# Substitutions in a minibinder against dynein light chain 1

The target was cytoplasmic dynein light chain 1.

Target sequence: MVDRKAVIKNADMSDDMQQDAIDCATQALEKYNIEKDIAAYIKKEFDKKYNPTWHCIVGRNFGSYVTHETKHFIYFYLGQVAILLFKSG

Starting binder sequence: SEELEEILELLDDTTVILSVKVGKDKVFRIIYNVDGVSEKQKKIAEKAFKFFAEKFDEAKGDEEKLKELFDEVAEDLLEDFDEEDVKEFLKFFQ

A model of the two together, with the target as the first chain:
Amino acid sequence: MVDRKAVIKNADMSDDMQQDAIDCATQALEKYNIEKDIAAYIKKEFDKKYNPTWHCIVGRNFGSYVTHETKHFIYFYLGQVAILLFKSG
Amino acid sequence: SEELEEILELLDDTTVILSVKVGKDKVFRIIYNVDGVSEKQKKIAEKAFKFFAEKFDEAKGDEEKLKELFDEVAEDLLEDFDEEDVKEFLKFFQ
């Protein structure tokens, strides 16, 4: 088991959902090495649990502008990887 | 001036975030992860986000106007930075 440090940088999201995002990202990093595959796993799990439509970006050195539903946004690091997860639609 | 400082969130040396409500149940955010980028790119990001912070009130929560600011920011950045560096900065926004 690899112990990765979770650091929430910015969140507009319930505490339970934030923990689910961290747990889900932890599982994704155990399964996949490619950032696109990691992002797809997280989006898919959140679409299932919290309804469509979620969007996820994984990596560093990125810019994004998004419009998201309130209470449905988290941006965090898990180890060396930044993860942006939000619901739009 | 104090409103502008409150809108622009410099979370740490990895990330710059700017946020504004759009209606009652949506938020528009600009996020730039600068982790591992050059000091010049960090300075470009800082100027870009100051431009956005100054213009967000004028957009009055209109999402399309907020998106149009990305077309305008290049002109502002070119006052202080060369075209190659500005294009590099802007290509990370999709």

Every structure and outcome described here was computed, and none was measured at the bench.

## The binder's second strand and neighbouring helices

With R29K and F92K included, the binder was predicted to outbind the starting design, and this mutant became the parent. On the second strand, K29 kept the backbone pairing with target V66 and the packing on H68 and F73, but lost arginine's hydrogen bonds to N10 and H68. On the fourth helix, K92 preserved phenylalanine's contacts and added a hydrogen bond to target N61. Lysine's aliphatic stem and polar tip may suit both sites, though neither substitution was tested alone.

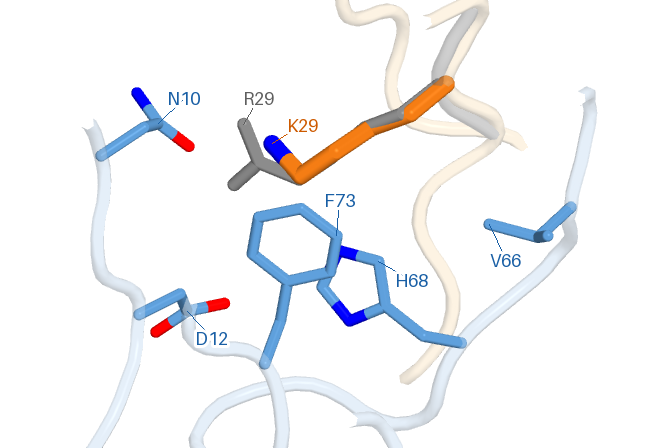
Binder R29K near target N10, V66, H68 and F73, with the old side chain gray, the new one orange and target residues blue. Throughout, dashed lines are the polar contacts of just the one model drawn; the description keeps to bonds found in a majority of the models.

The E9S, K29P, Y32F and E63K mutant, set against the parent, was a far weaker binder in the prediction. It had no reliable placement, so its contacts could not be read. Proline lacks an amide hydrogen and plausibly disrupted the strand pairing with target V66.

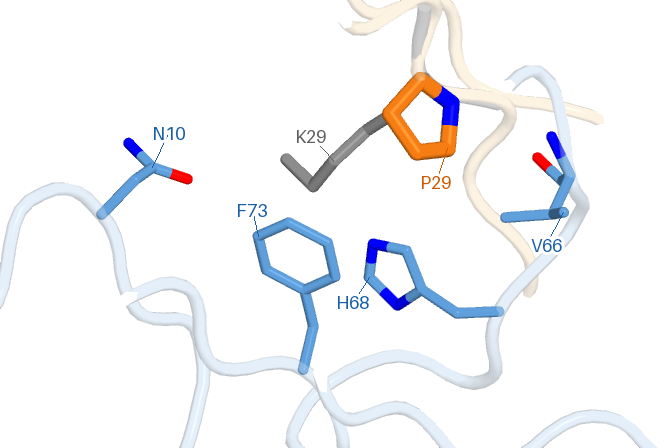
Binder K29P near target V66, H68 and F73.

The combination of F28L, K29R and N33D was predicted to lower affinity sharply. L28 lost phenylalanine's packing on target Y65, while R29 recovered its hydrogen bonds. D33 formed a salt bridge with target R60, but the one between binder D12 and target K9 disappeared. Desolvating a carboxylate beside target F62 and Y75 may have cost more than the new bridge returned.

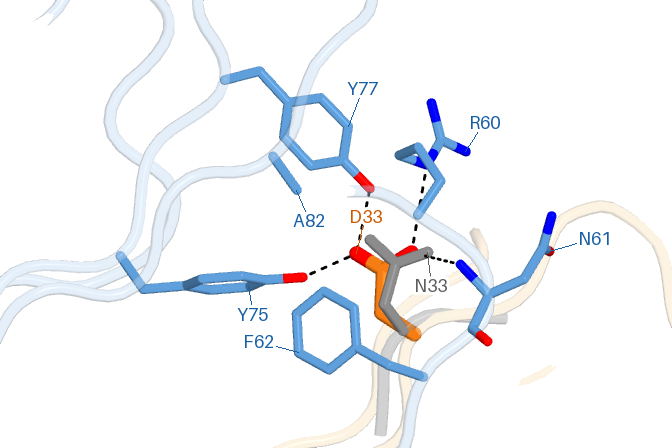
Binder N33D among target R60, F62, Y75 and Y77.

Under K24H and I31G, modelled binding was worse. Binder loop residue 24 only grazed target T70 in either form. G31 still paired with the backbone of target S64 but had no side chain to cover F73, Y75 and L84, and that lost hydrophobic burial was the likely cause.

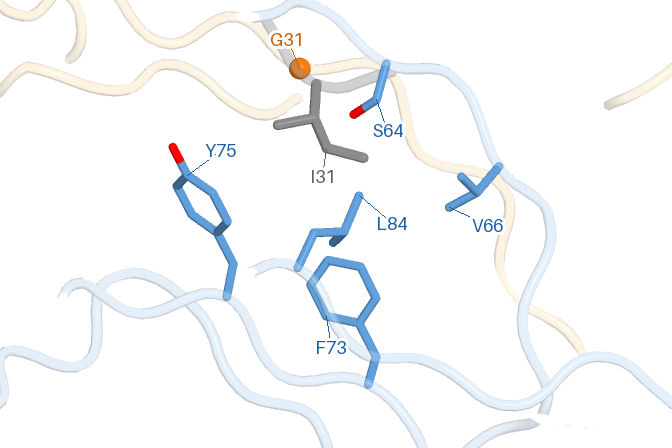
Binder I31G facing target S64, F73, Y75 and L84.

In silico, the helix substitutions E63K, F70Q and F93N lowered affinity. K63 gave up glutamate's hydrogen bond to target T67, while Q70 stayed against target Y65. N93 hydrogen-bonded to the backbone of target G63 but no longer covered S64 and Y65. Amides seemed poor replacements for aromatic rings on this face.

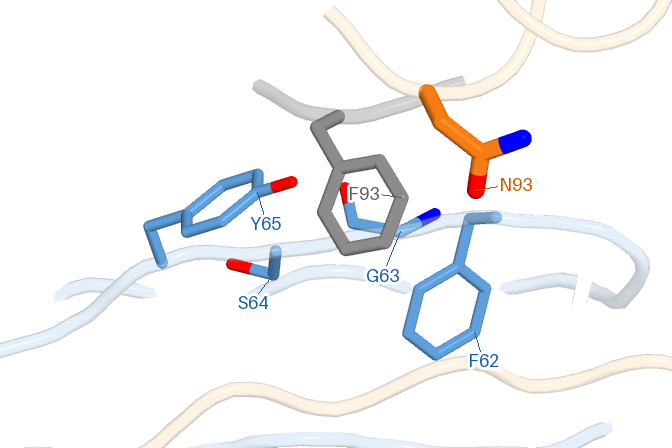
Binder F93N beside target G63, S64 and Y65.

With V27A, F28H, Y32K and K92L, the binder was expected to fall far short of the parent, and no convincing complex emerged. The replaced residues had rested on target H68, Y65, F62 and N61, so the mutant probably weakened support along much of the target strand at once.

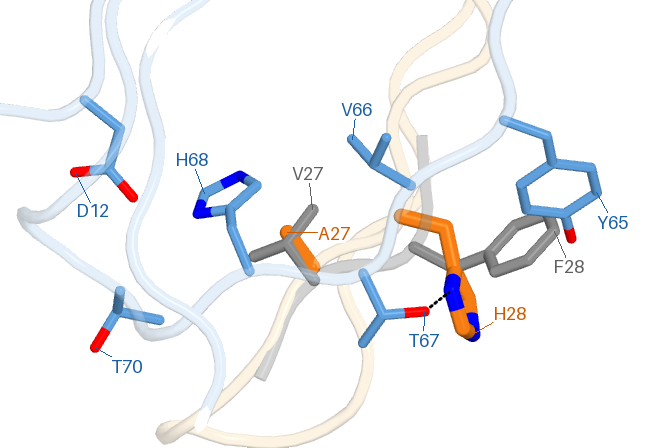
Binder V27A and F28H near target Y65, T67 and H68.

Compared with the parent, the V27T, K29Y and I31Y mutant was a much weaker predicted binder, again without a dependable pose. Binder K29 and I31 had both packed against target F73 from the same side of the strand, and a pair of tyrosines may have overcrowded that space.

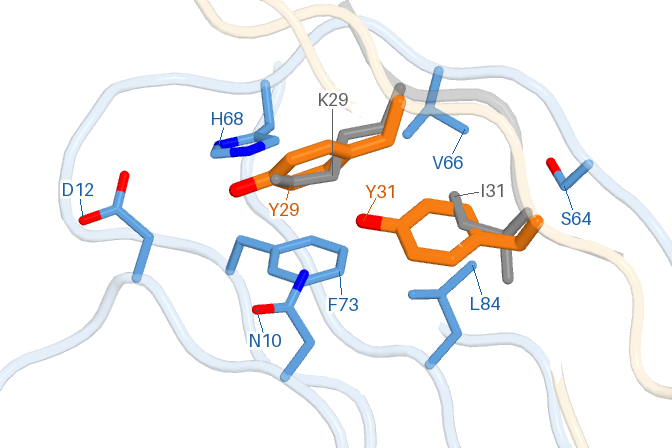
Binder I31Y and K29Y near target V66, H68, F73 and L84.

The pair V27S and F93Y was computed to be affinity-lowering. S27 kept valine's backbone pairing and packing with target H68, to which binder K29 gained a hydrogen bond. Y93 held on to target G63 but lost S64 and Y65, making its added hydroxyl the likelier problem.

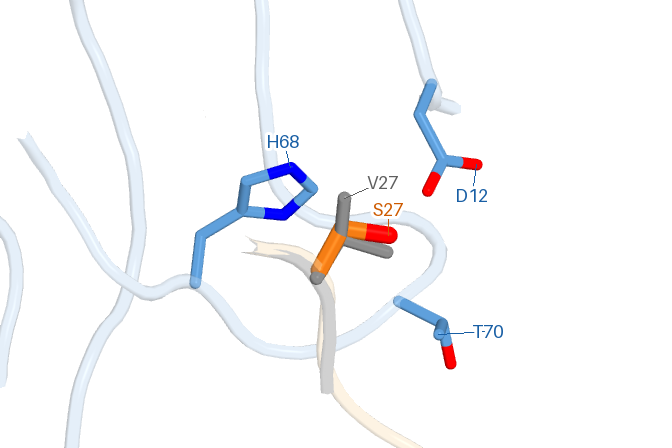
Binder V27S beside target H68 and T70.

Under K67L and F93P, predicted binding declined. L67, on the third helix, lay against target Y65 as lysine had. P93 made no lasting contact where phenylalanine had covered target G63 through Y65, and binder Y32 and K92 both came away from target F62. The ring may have helped seat its neighbours.

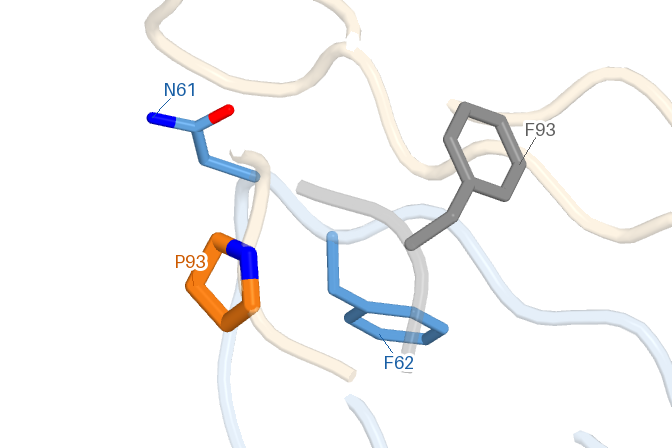
Binder F93P near target N61 and F62, with the old binder laid onto the new pose.

In silico, D12E, K29E and K67Y cut affinity severely. E12, on the first helix, lost the salt bridge to target K9, although binder D13 took it over. E29 kept lysine's contacts and hydrogen-bonded to target H68, and Y67 added a hydrogen bond to target T67. These contacts did not explain the drop, though a negative charge near target D12 may have contributed.

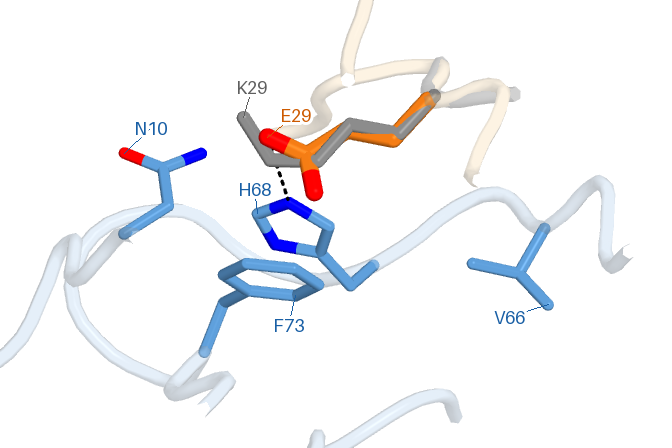
Binder K29E near target N10, V66, H68 and F73.

## The end of the strand and the loops near target R60 and Y77

Carrying K29A, N33D, V37I and F70L, the binder was predicted to underperform the parent. A29 kept its backbone pairing but was too short to reach target H68 and F73. D33 again bridged to target R60, and binder D12 again lost target K9. In the following loop, I37 lost valine's contact with target N61, while L70 remained on target Y65. Lost packing was a plausible cause, but no substitution could be singled out.

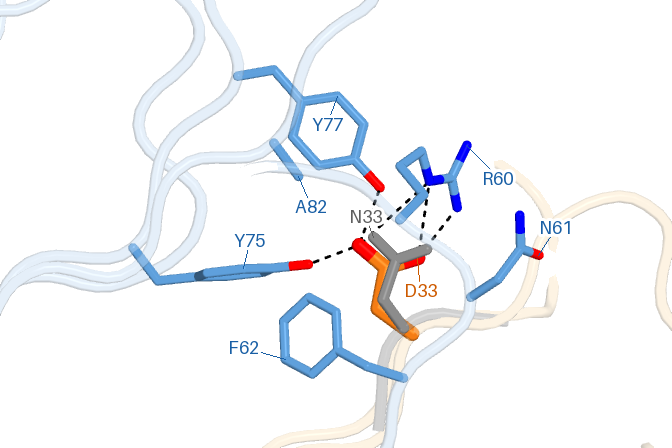
Binder N33D beside target R60, N61, F62 and Y77.

The T14L, I31Y and N33Q mutant was modelled as a far weaker binder than the parent. Loop residue L14 lost threonine's contact with target Y77. Y31 abandoned target F73, Y75 and L84 for F62, and Q33 lost asparagine's hydrogen bonds to target Y75 and Y77. Backbone pairing survived, suggesting that the strand fitted but its larger side chains did not.

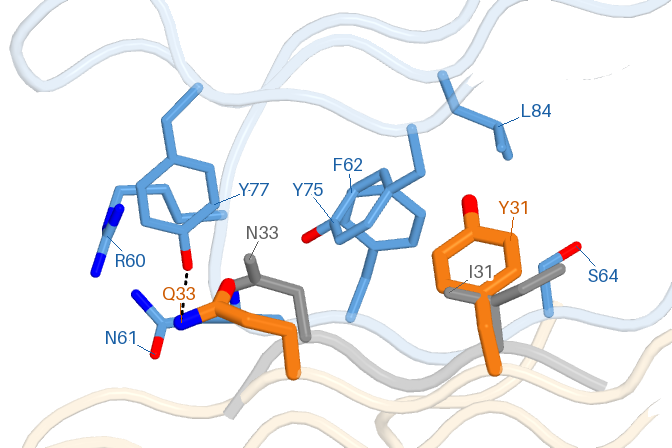
Binder N33Q and I31Y among target F62, Y75, Y77 and L84.

The set L10Q, V34A and D35Q was predicted to enhance affinity and was carried forward as the new parent. Binder positions 10 and 34 had no persistent target contact before or after. Q35 gave up aspartate's salt bridge with target R60 but kept the hydrogen bond to Y77, packed against that ring and hydrogen-bonded to the backbone of Q80. Its longer reach offered the clearest explanation, although the other substitutions could have acted through the fold.

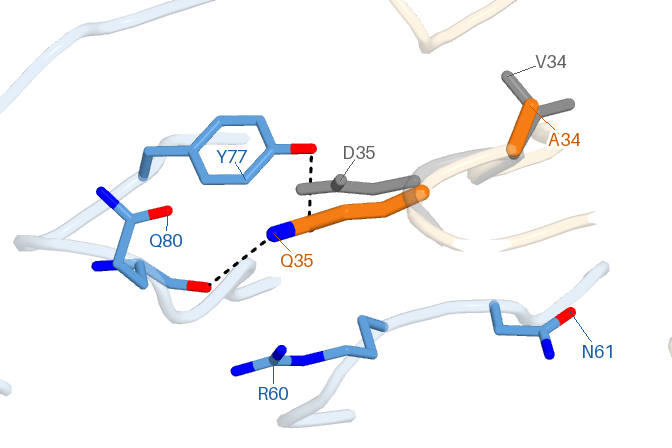
Binder D35Q and V34A near target R60, Y77 and Q80.

## Along the target strand, from N61 to T70

Under F28Y and I30V, computed binding was worse than the new parent's. Y28 shifted from target Y65 to V66 and T67, and binder E63 lost its hold on target T67, perhaps displaced by the added hydroxyl. Binder position 30 only brushed target S64 and Y65 with either side chain.

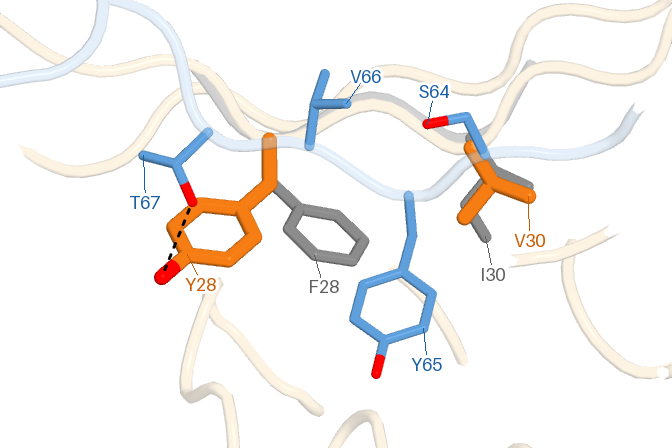
Binder F28Y and I30V along target S64, Y65, V66 and T67.

In silico, Q35K and K92Q reduced affinity. K35 hydrogen-bonded to target Q80 but lost the hydrogen bond to Y77 and the packing on R60, whose positive charge may have repelled it. Q92 retained only the backbone pairing with target G63, giving up lysine's contacts with N61 and F62.

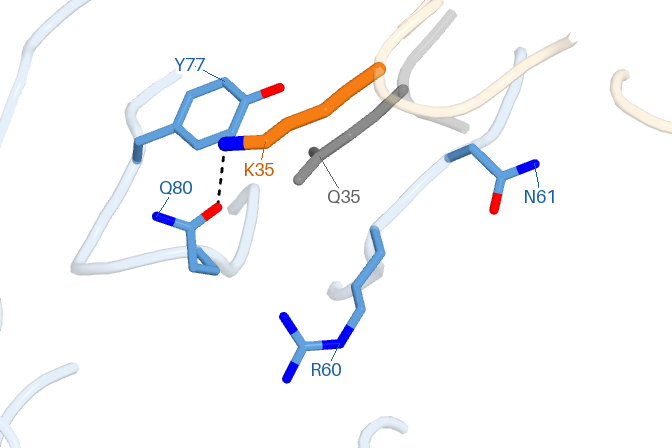
Binder Q35K near target R60, Y77 and Q80.

With K26R, V27S, F28L and V37A included, the binder was expected to outbind the parent, and it took the parent's place. R26 stayed on target T67 and added a backbone hydrogen bond to T70, as did binder D25. S27 preserved the contacts with target H68, L28 spanned target Y65 and T67, and A37 largely withdrew from target N61. Binder I30 and I31 gained packing on target Y65 and S64, respectively, suggesting a more closely seated strand. V27S and F28L had each appeared in losing mutants, so those losses may have reflected their companions.

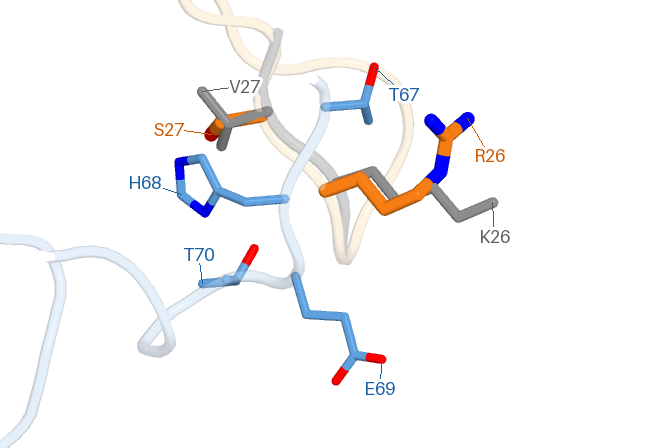
Binder V27S and K26R along target T67, H68, E69 and T70.

Set against this parent, the L28A, K29R, Q35M and L66Y mutant was a weaker predicted binder. A28 lost leucine's packing on target Y65 and T67, and M35 packed in glutamine's place without its hydrogen bonds to target Y77 and Q80. The newly gained bonds to target T70 also went. R29's hydrogen bonds to target N10 and H68 and Y66's packing on target Y65 apparently did not compensate.

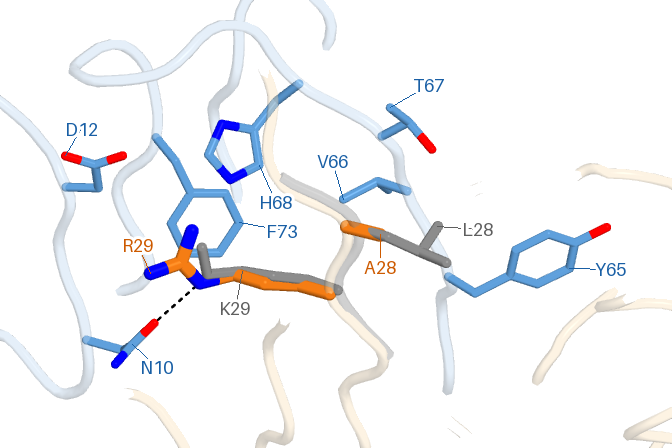
Binder K29R and L28A near target N10, Y65, T67 and H68.

## The binder's first strand and its surroundings

Together, V16K and A74G were predicted to lower affinity greatly, leaving no trustworthy pose. Neither original residue had steadily touched the target, so the damage was probably to the binder's fold: lysine put a charge at a hydrophobic position in the first strand, and glycine may have loosened the third helix.

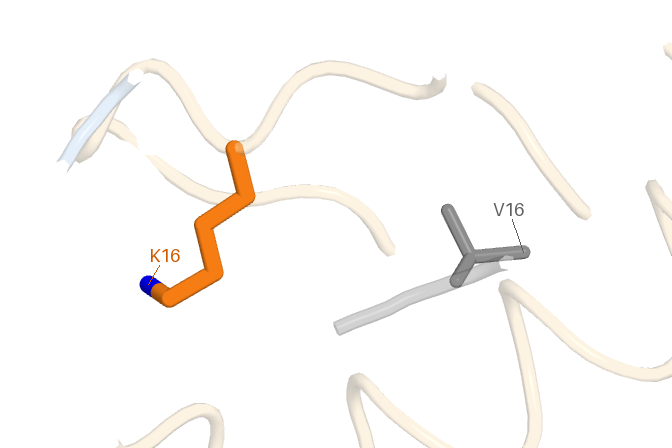
Binder V16K, with the mutant laid onto the parent's pose and no target residue close enough to draw.

Under E9L, T14N and V20M, modelled binding was far worse, and the binder could not be placed with confidence. Of the replaced residues, only T14 had made a steady contact, a hydrogen bond to target Y77. That alone hardly explained so large a loss, and a disturbed fold remained possible.

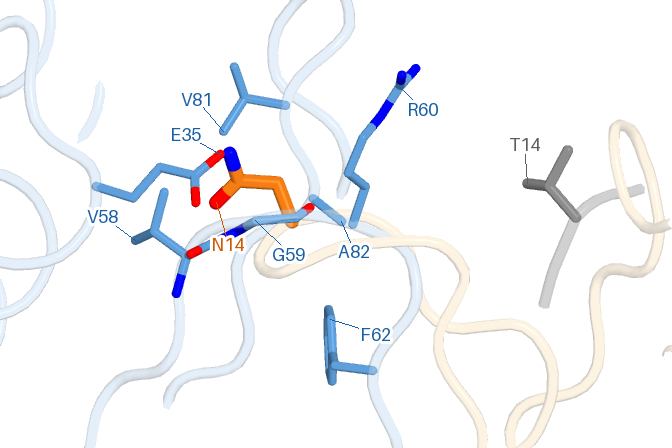
Binder T14N near target R60, F62 and A82, with the mutant laid onto the parent's pose.

## The whole interface

The best design carried L10Q, K26R, V27S, F28L, R29K, V34A, D35Q, V37A and F92K. It was predicted to bind far better than the start, with a confidently modelled interface.

Its sequence: SEELEEILEQLDDTTVILSVKVGKDRSLKIIYNAQGASEKQKKIAEKAFKFFAEKFDEAKGDEEKLKELFDEVAEDLLEDFDEEDVKEFLKKFQ

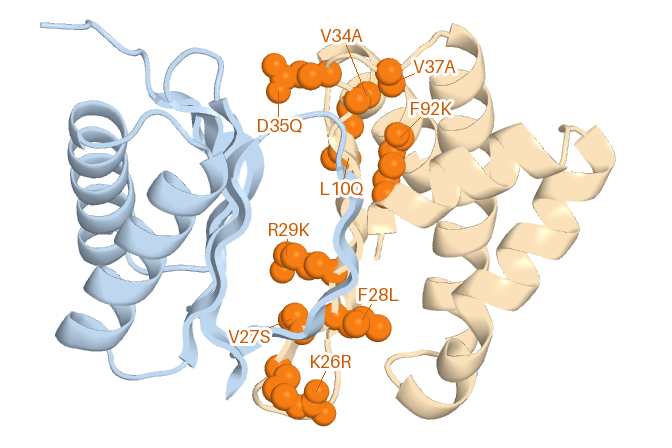
The whole final complex, with the target pale blue, the binder pale orange and side chains that differ from the start as orange spheres.

The predictions favored a binder strand that extended the target's sheet, pairing through binder residues 25, 27, 29, 31 and 33 along target T70 to N61. They favored isoleucine at 31 against target F73 and Y75, and asparagine at 33 to hydrogen-bond with target Y75 and Y77. Every improved design had lysine at 29, lying across target H68 and F73. At 35, glutamine's neutral amide reached both target Y77 and Q80, while arginine at 26 and serine at 27 suited the strand's other end.

On the opposite face, the preferred arrangement covered target Y65 with hydrophobic side chains, including binder L28, I30 and F70. Binder F93 lay over target G63 and S64, and binder K92 against target N61 and F62. At the edge, binder T14 and T15 hydrogen-bonded to target Y77 and Y75, and an aspartate on the first helix met target K9.

The predictions disfavored mutants with proline or glutamate at binder position 29, glycine or tyrosine at 31, aspartate or glutamine at 33, any tested replacement of F93, or substitutions likely to unsettle the fold. An added salt bridge or hydrogen bond did not guarantee a gain. Because every mutant combined substitutions, each of these single-position preferences remained an inference.